The target was a MerR family DNA-binding transcriptional regulator from Ideonella.

Target sequence: MIHPDSAQLATETPAEGVAAREPADPLFGITELCREFGITLRAIRFYEDKGLLQPRRINGSRVYSQRDRARLMLILRSKSLGASLAQIRHYLDLYDAPELNEVSSLRAAEDELQQTLTDLERQQADIGATLAELRHIQQQVQQRLGAST

Starting minibinder sequence: PPPPSQEELVFVIFGATFMAKIVRAALGDERADDDDPDAGPSNVTPETLAELAAYQRELWEARKAR

Modelled complex:
């Protein structure tokens, strides 16, 4: 045999409309994602059980889209930064929300922003009060050190 | 540059507030009393926050592509 037959790739190549011309939408297997992100099968299944991931099933196997991969990336980074699963779930529900162009969505975002600003301003004021107290103490110490000349 | 769509603005706002909650927890003593006893010490730095922001952007781009 001189020419081992390699499988031809392009079988039927009709000029499909738009979808056939896009860059491929990559699909990922569960083992591939676990290896890429250095996590166990148990971990990724845990996120699925919690509703953070919803992969499709093709021929009985879990298949992850680029969207699913992006969700996993965010889950893992957010967990490493100390976010709770409830906080991560709340944020990811926004990603799935169908109606971000509605006025109600903008009002909800404004409310969330206002609450977050209020909380941060309170935290900033607390830090400021602590700094002022420490600076006052420092002045007292420096005056005593100068007076001992 | 063109102004962000309402959809992008909403996404940016919730992304920023999510990040702010992470920062608040790392700076304060907000023990989430969380339901996750495995929550380890956080590594919140400007660099890790920038990485999170990049993942948020990637998620937005994936949504837009649909």
């Amino acid at each position: 045999m001189i020419h081992p037959d390699s499988a031809q790739l392009a079988t039927e190549t009709p000029a499909e409309g738009v979808a056939a011309r896009e860059p491929a939408d990559p699909l990922f297997g569960i083992t591939e994602l676990c290896r890429e992100f250095g996590i166990t099968l148990r971990a990724i299944r845990f996120y699925e059980d919690k509703g953070l991931l919803q992969p499709r099933r093709i021929n009985g196997s879990r298949v992850y889209s680029q969207r699913d991969r992006a969700r996993l990336m965010l889950i893992l980074r957010s967990k490493s930064l100390g976010a709770s699963l409830a906080q991560i779930r709340h944020y990811l529900d926004l990603y799935d929300a169908p109606e971000l162009n509605e006025v109600s969505s903008l009002r909800a975002a404004e409310d969330e922003l206002q609450q977050t600003l209020t909380d941060l301003e309170r935290q900033q004021a607390d830090i400021g009060a602590t700094l002022a107290e420490l600076r006052h103490i420092q002045q007292q110490v420096q005056q005593r050190l100068g007076a001992s000349t | 540059p063109p102004p962000p769509s309402q959809e992008e603005l909403v996404f940016v706002i919730f992304g920023a507030t999510f990040m702010a909650k992470i920062v608040r927890a790392a700076l304060g003593d907000e023990r989430a009393d969380d339901d996750d006893p495995d929550a380890g010490p956080s590594n919140v730095t400007p660099e890790t926050l920038a990485e999170l922001a990049a993942y948020q952007r990637e998620l937005w781009e994936a949504r837009k592509a649909r």

All structures were computer models, and the effects on binding were predicted from them rather than measured.

## Trial 1: Q6L

Q6L left predicted affinity about level with the start, which remained the working design. In binder helix 1, Q6 had hydrogen bonded to the backbone of the target loop at L100, N101 and E102. Leucine cannot make those side-chain bonds, but it rested against target N101 and E102. Shifts elsewhere, including a new hydrogen bond from binder Q56 to target Y91, may have offset the loss.

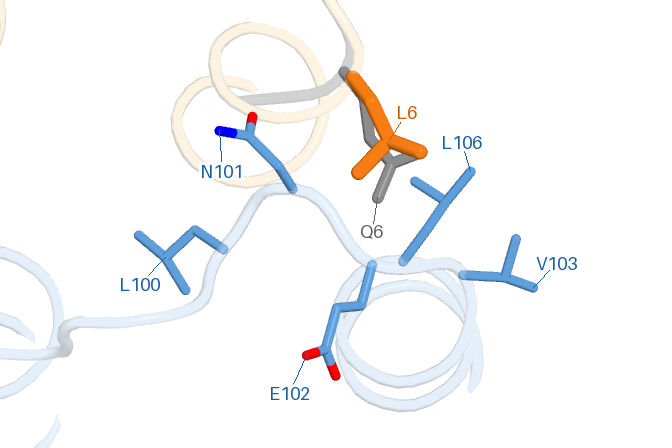
Q6L near target L100, N101, E102 and L106, with the old side chain in gray, the new one in orange and target residues in blue. Each close-up shows one of several predicted models, with close polar atoms joined by dashes; the discussion ignores those that don't recur across predictions.

## Trial 2: F14A/Y55D

With F14A/Y55D installed, the binder was predicted to bind better, and it became the working design. In helix 1, F14 had lain against target L94, A108, A109 and E112, whereas alanine only grazed target Y91 and L94. In helix 2, Y55 had leaned on target M73 and R77; aspartate contacted target L74 and formed a salt bridge with R77. The charge pairing may have helped, as may removing a bulky ring, but neither substitution was tested alone.

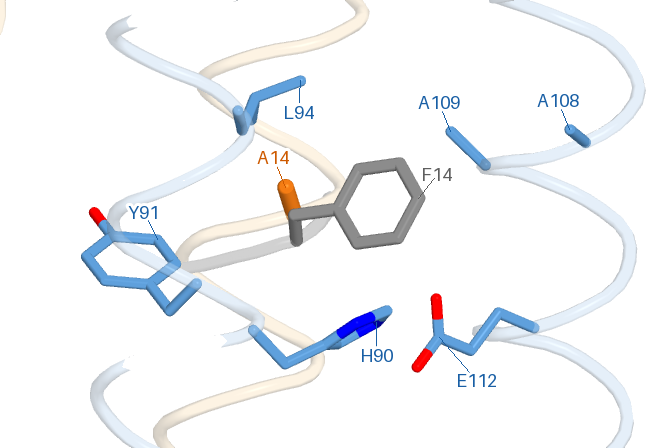
F14A beside target Y91, L94, A108, A109 and E112.

## Trial 3: A62G

The A62G variant was expected to bind on par with the working design and was not kept. Near the end of binder helix 2, A62 had touched target R67, while glycine had no lasting contact. Binder R63 picked up target L100. The alanine's methyl group apparently contributed little.

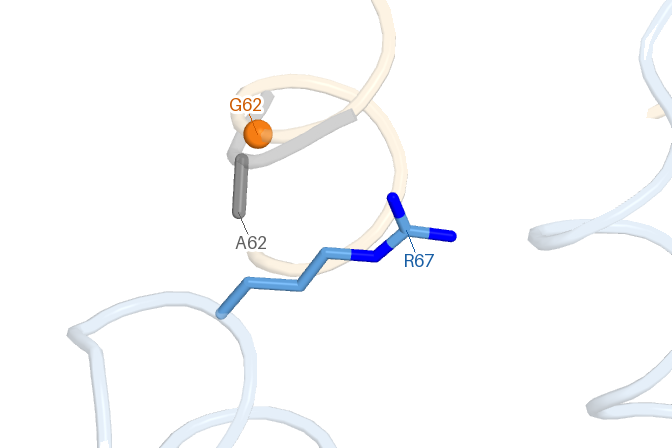
A62G next to target R67.

## Trial 4: Q56H/E58F

Predicted affinity fell steeply with Q56H/E58F, and both helix 2 substitutions were dropped. Histidine sat against target Y91, as Q56 had. E58 had made a hydrogen bond to target Q66 and a salt bridge with target R69, and phenylalanine retained only its contact with target A70. Lost polar bonds or a poor fit of either new ring could have contributed, but this trial could not separate them.

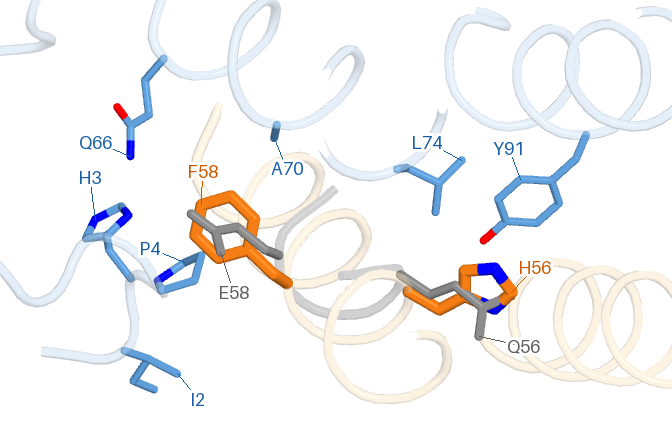
Q56H/E58F with target residues including Q66, A70, L74 and Y91.

## Trial 5: E58R

With E58R in place, modelled binding was roughly equivalent, so the working design kept E58. Arginine gave up the glutamate's bonds to target Q66 and R69 and lay against target M73 instead. Those bonds therefore seemed dispensable, and their loss alone was unlikely to explain the steep fall in trial 4.

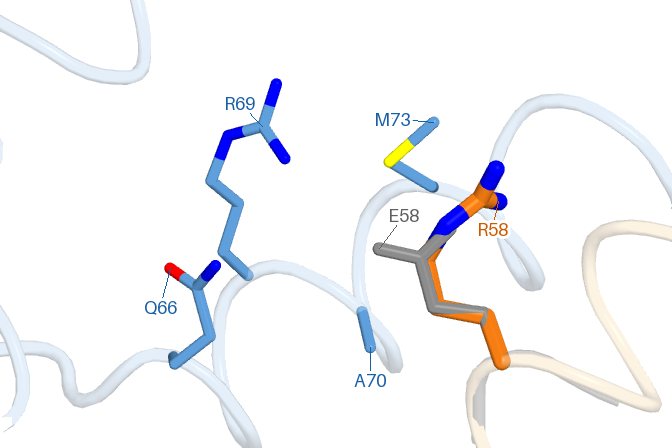
E58R among target Q66, R69, A70 and M73.

## Trial 6: N43Q/R63L

N43Q/R63L was predicted to bind about as tightly as the working design and was set aside. In the binder's loop, N43 had shared a backbone-to-backbone hydrogen bond with target S80, while glutamine only brushed target S80 and L81. In helix 2, R63 had hydrogen bonded to the backbone of target Y95 and A97. Leucine stayed against Y95 and added target P98, so nonpolar contact may have compensated for the missing bonds.

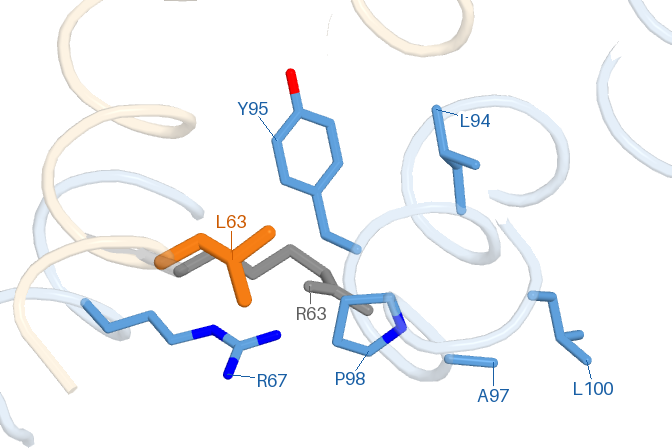
R63L near target Y95, A97, P98 and L100.

## Trial 7: L59F

Computed affinity went down with L59F, which was rejected. On binder helix 2, L59 had nestled among target A70, R71, L74 and Y95. Phenylalanine kept these neighbors, reached target L92 and added a backbone hydrogen bond to Y95. However, binder V10 lost target S105, and binder F11 lost target L94 and L100. Accommodating the larger ring may have disturbed the seating of helix 1.

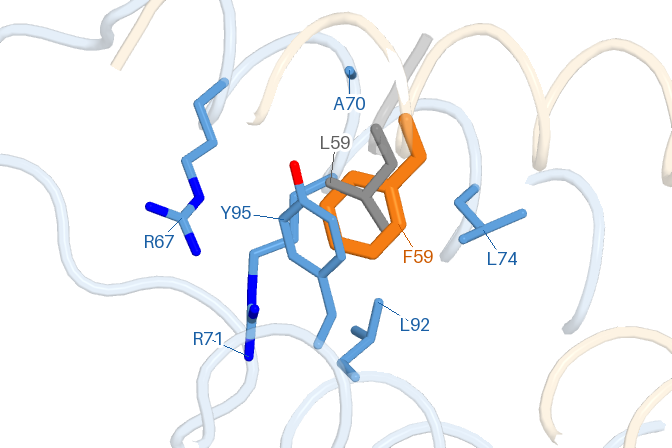
L59F among target A70, R71, L74, L92 and Y95.

## Trial 8: E51K

Carrying E51K, the binder was predicted to bind about equally well, and the working design was unchanged. On helix 2, E51 had formed a salt bridge with target R77. Lysine still lay against that arginine but brought a like charge close to it. The contacts did not explain why this was tolerated, though binder D55 was still available to pair with R77.

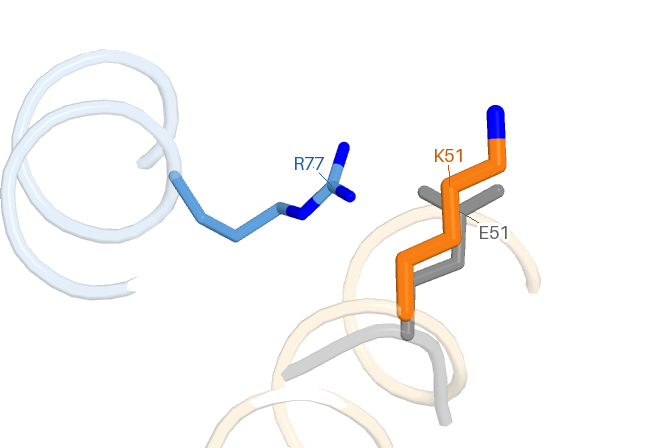
E51K beside target R77.

## Trial 9: L52E

The L52E variant was expected to bind far more loosely than the working design and was discarded. In binder helix 2, L52 had rested against target R77 and L81. The variant could not be placed reliably on the target, so its contacts were unknown. A plausible cause was the cost of burying a charged carboxylate where leucine had covered a hydrophobic surface.

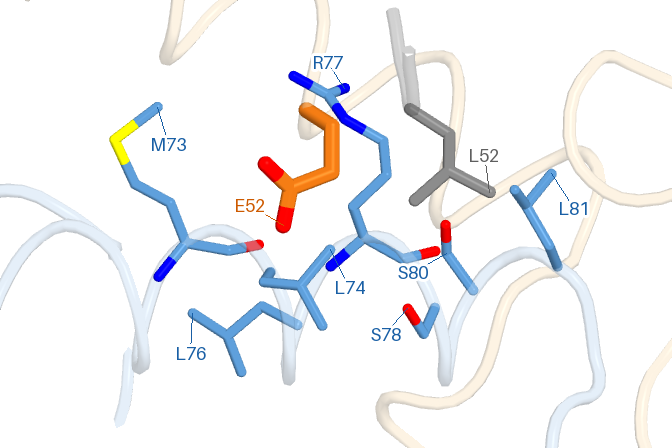
L52E laid onto the earlier design's pose, near target L74, R77, S78 and L81.

## Trial 10: R24L

Predicted affinity rose with R24L, which joined F14A/Y55D in the working design. On binder helix 1, R24 had contacted target D119 and L120, with a salt bridge to D119 and a backbone hydrogen bond to target Q123. Leucine lost the polar bonds but stayed against D119 and L120, and binder T48 gained contact with target L81. A compact hydrophobic side chain may have suited the surface around L120 better than a flexible, charged one.

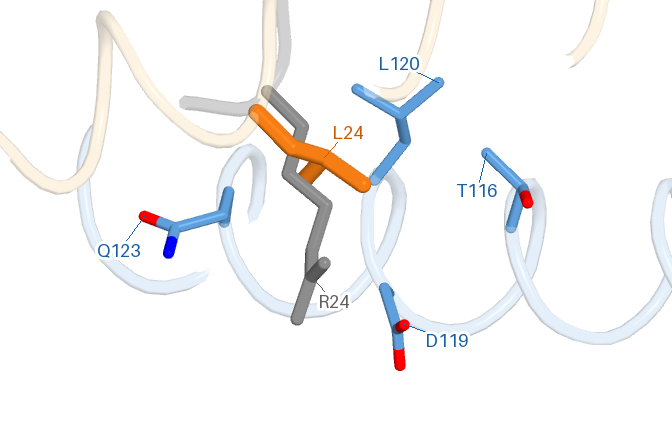
R24L facing target T116, D119, L120 and Q123.

## Trial 11: L59Y

With L59Y installed in helix 2, predicted binding was poorer, and leucine was retained. Tyrosine kept the leucine's neighbors, added target R67 and L92, and hydrogen bonded to target R71 and D96. Meanwhile, binder V10 lost target S105, and binder R63 lost its bond to the backbone of target A97. As with phenylalanine, an aromatic ring here seemed to gain local contacts at the expense of the fit elsewhere.

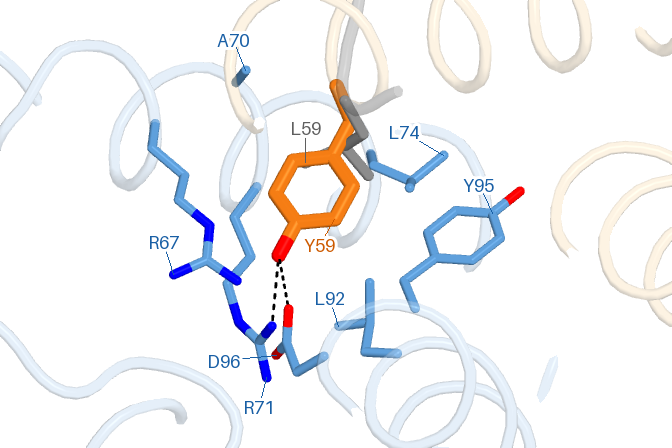
L59Y surrounded by target R67, R71, L74, L92, Y95 and D96.

## Trial 12: E7D/F11W

E7D/F11W was modelled as a looser binder than the working design, and neither helix 1 substitution was kept. Aspartate preserved E7's contact with target L100 and added a hydrogen bond to the backbone of target N101. F11 had been seated against target L94, Y95 and L100, and tryptophan traded that patch for a hydrogen bond to target Y91. Lost hydrophobic packing was a likely cause, although F11W was not tested alone.

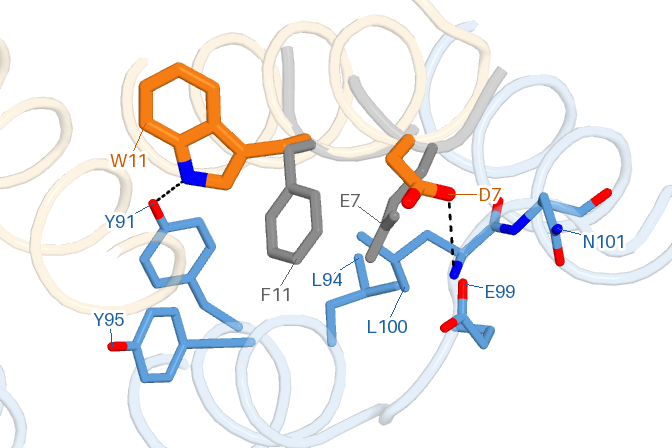
E7D/F11W near target Y91, L94, Y95, L100 and N101.

## Trial 13: E7V

Computed affinity was essentially flat with E7V, which was not carried forward. This helix 1 position switched its contact from target L100 to target E102. Its binder neighbor Q6 also settled against E102 but lost its hydrogen bonds to the backbone of target N101 and E102. As in trial 1, those bonds appeared to matter little.

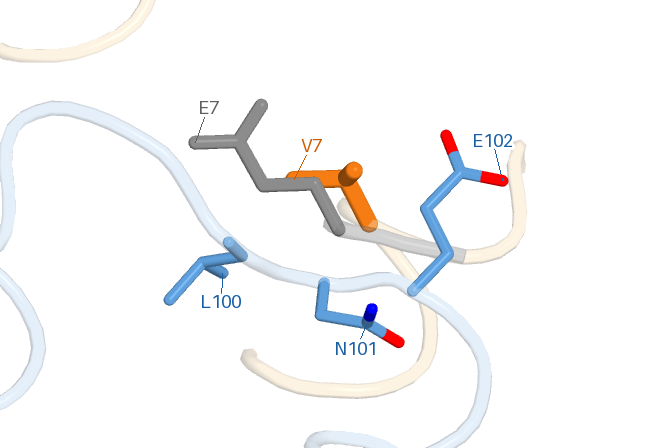
E7V alongside target L100, N101 and E102.

## Trial 14: L24H

With L24H in helix 1, the binder was predicted to bind less well, so L24 stayed. Histidine still met target D119 and L120, and it added contact and a backbone hydrogen bond with target Q123. Elsewhere, binder D55 lost target L74. Both histidine and arginine had bonded to Q123 yet trailed leucine, suggesting that hydrophobic character counted for more at this position.

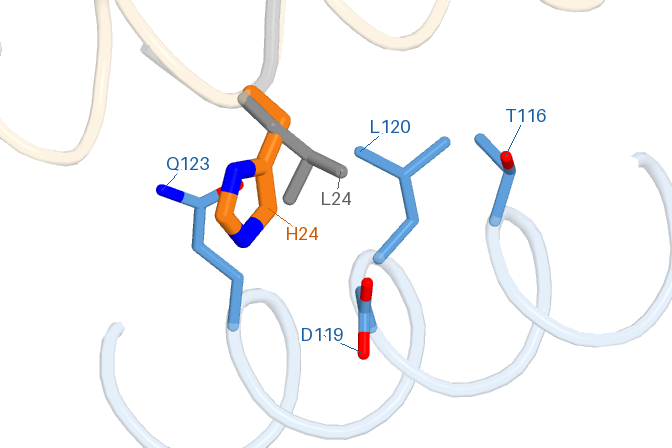
L24H facing target T116, D119, L120 and Q123.

## Trial 15: V44G

The V44G variant was expected to bind more weakly than the working design and was dropped. In the binder's loop, V44 had made only glancing contact with target L81, and glycine made no stable contact. So small a loss hardly explained the result. Glycine may also have made the loop between the helices more flexible.

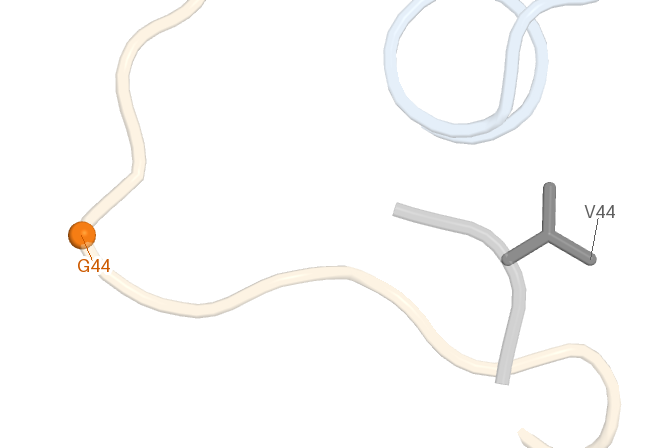
V44G with the old binder laid onto the new pose and no target residue close enough to be drawn.

## Trial 16: A62L

Predicted affinity went up with A62L, which was added to the working design alongside F14A/R24L/Y55D. Near the end of helix 2, alanine had touched target R67, whereas leucine lay against target Q66. No other contacts changed. Since glycine had been about equal to alanine, the benefit probably came from a side chain long enough to cover more of the target helix.

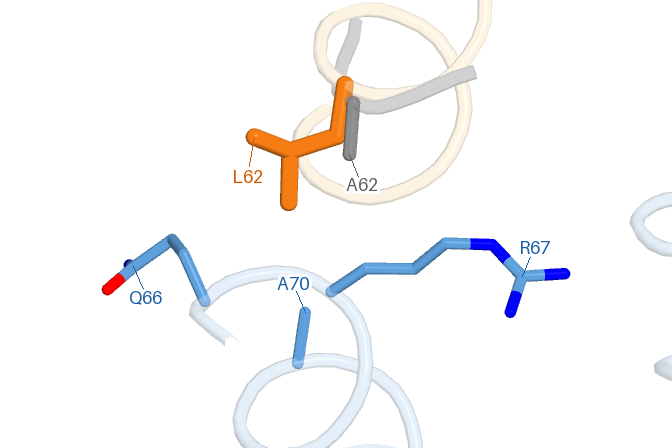
A62L near target Q66, R67 and A70.

## Trial 17: F18D

With F18D installed, modelled binding was weaker, and the substitution was rejected. From binder helix 1, F18 had fitted among target S78, A83, Q87, I88 and Y91. Aspartate hydrogen bonded to Q87 and still touched Y91, but lost the rest. A short, charged side chain seemed a poor replacement for a ring in this largely nonpolar site.

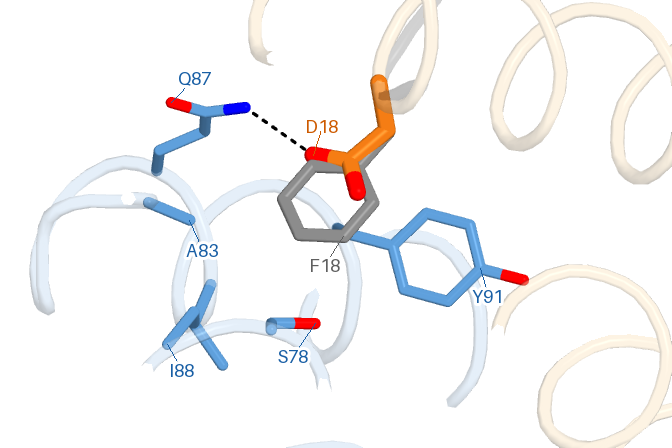
F18D among target S78, A83, Q87, I88 and Y91.

## Trial 18: R31A

R31A was predicted to bind on par with the working design and was not adopted. Neither arginine nor alanine at this binder loop position made a persistent contact with the target, consistent with a side chain that played little part in the interface.

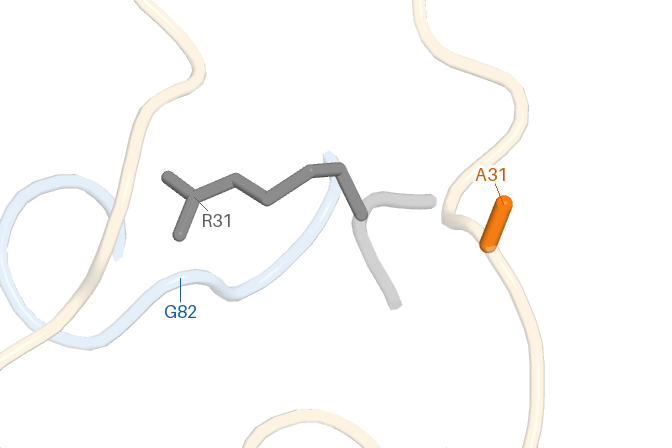
R31A with target G82.

## Trial 19: L59F

Computed affinity dropped sharply when L59F was tried on the working design that now included L24 and L62, and L59 was again retained. On helix 2, phenylalanine kept target A70, R71, L74 and Y95 and added target R67. As in trial 7, binder V10 lost target S105 and binder F11 lost target L94 and L100, again suggesting a displaced helix 1. This time there was no contact with target L92 or hydrogen bond to Y95, which may partly account for the larger penalty.

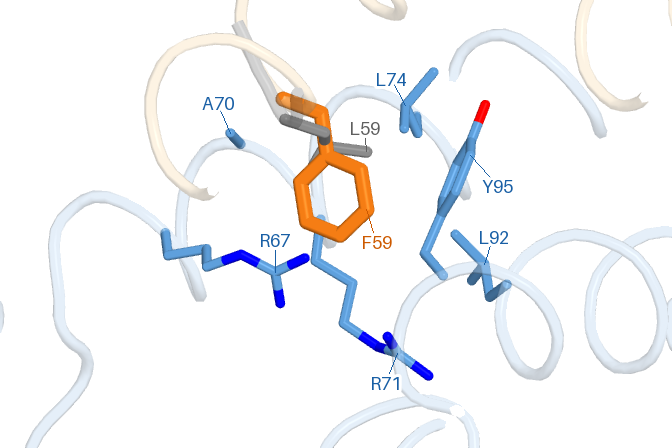
L59F among target R67, A70, R71, L74, L92 and Y95.

## Final design

The best design overall carried F14A/R24L/Y55D/A62L. It was predicted to bind far better than the start, and its interface was modelled with confidence.

Final sequence: PPPPSQEELVFVIAGATFMAKIVLAALGDERADDDDPDAGPSNVTPETLAELAADQRELWELRKAR

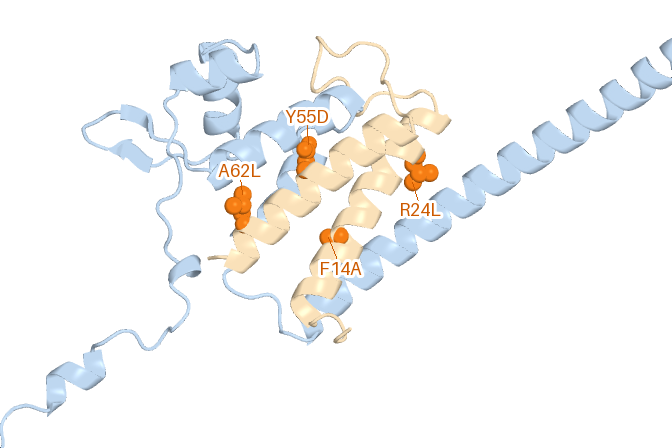
The whole final complex, with the target in pale blue, the binder in pale orange and the side chains of F14A/R24L/Y55D/A62L as orange spheres.

## What the predictions favored

The predictions favored hydrophobic side chains of the right size on both binder helices. On helix 1, these were F18 in the site between target S78 and Y91, L24 against target L120, and probably F11 on target L94, Y95 and L100. On helix 2, they were L52 against target L74 and L81, L59 among target A70, R71, L74 and Y95, and L62 on target Q66. A small residue at binder position 14 and an aspartate at 55, paired with target R77, were favored as a combination.

Changes to avoid in the binder were acidic residues at 18 or 52, aromatic rings at 59, arginine or histidine at 24, and glycine at 44, along with the pairs Q56H/E58F and E7D/F11W. Binder positions 6, 7, 31, 43, 51, 58 and 63 each tolerated a substitution, often despite losing a hydrogen bond or salt bridge. Overall, predicted binding to this target depended more on well-fitted nonpolar packing than on additional polar bonds.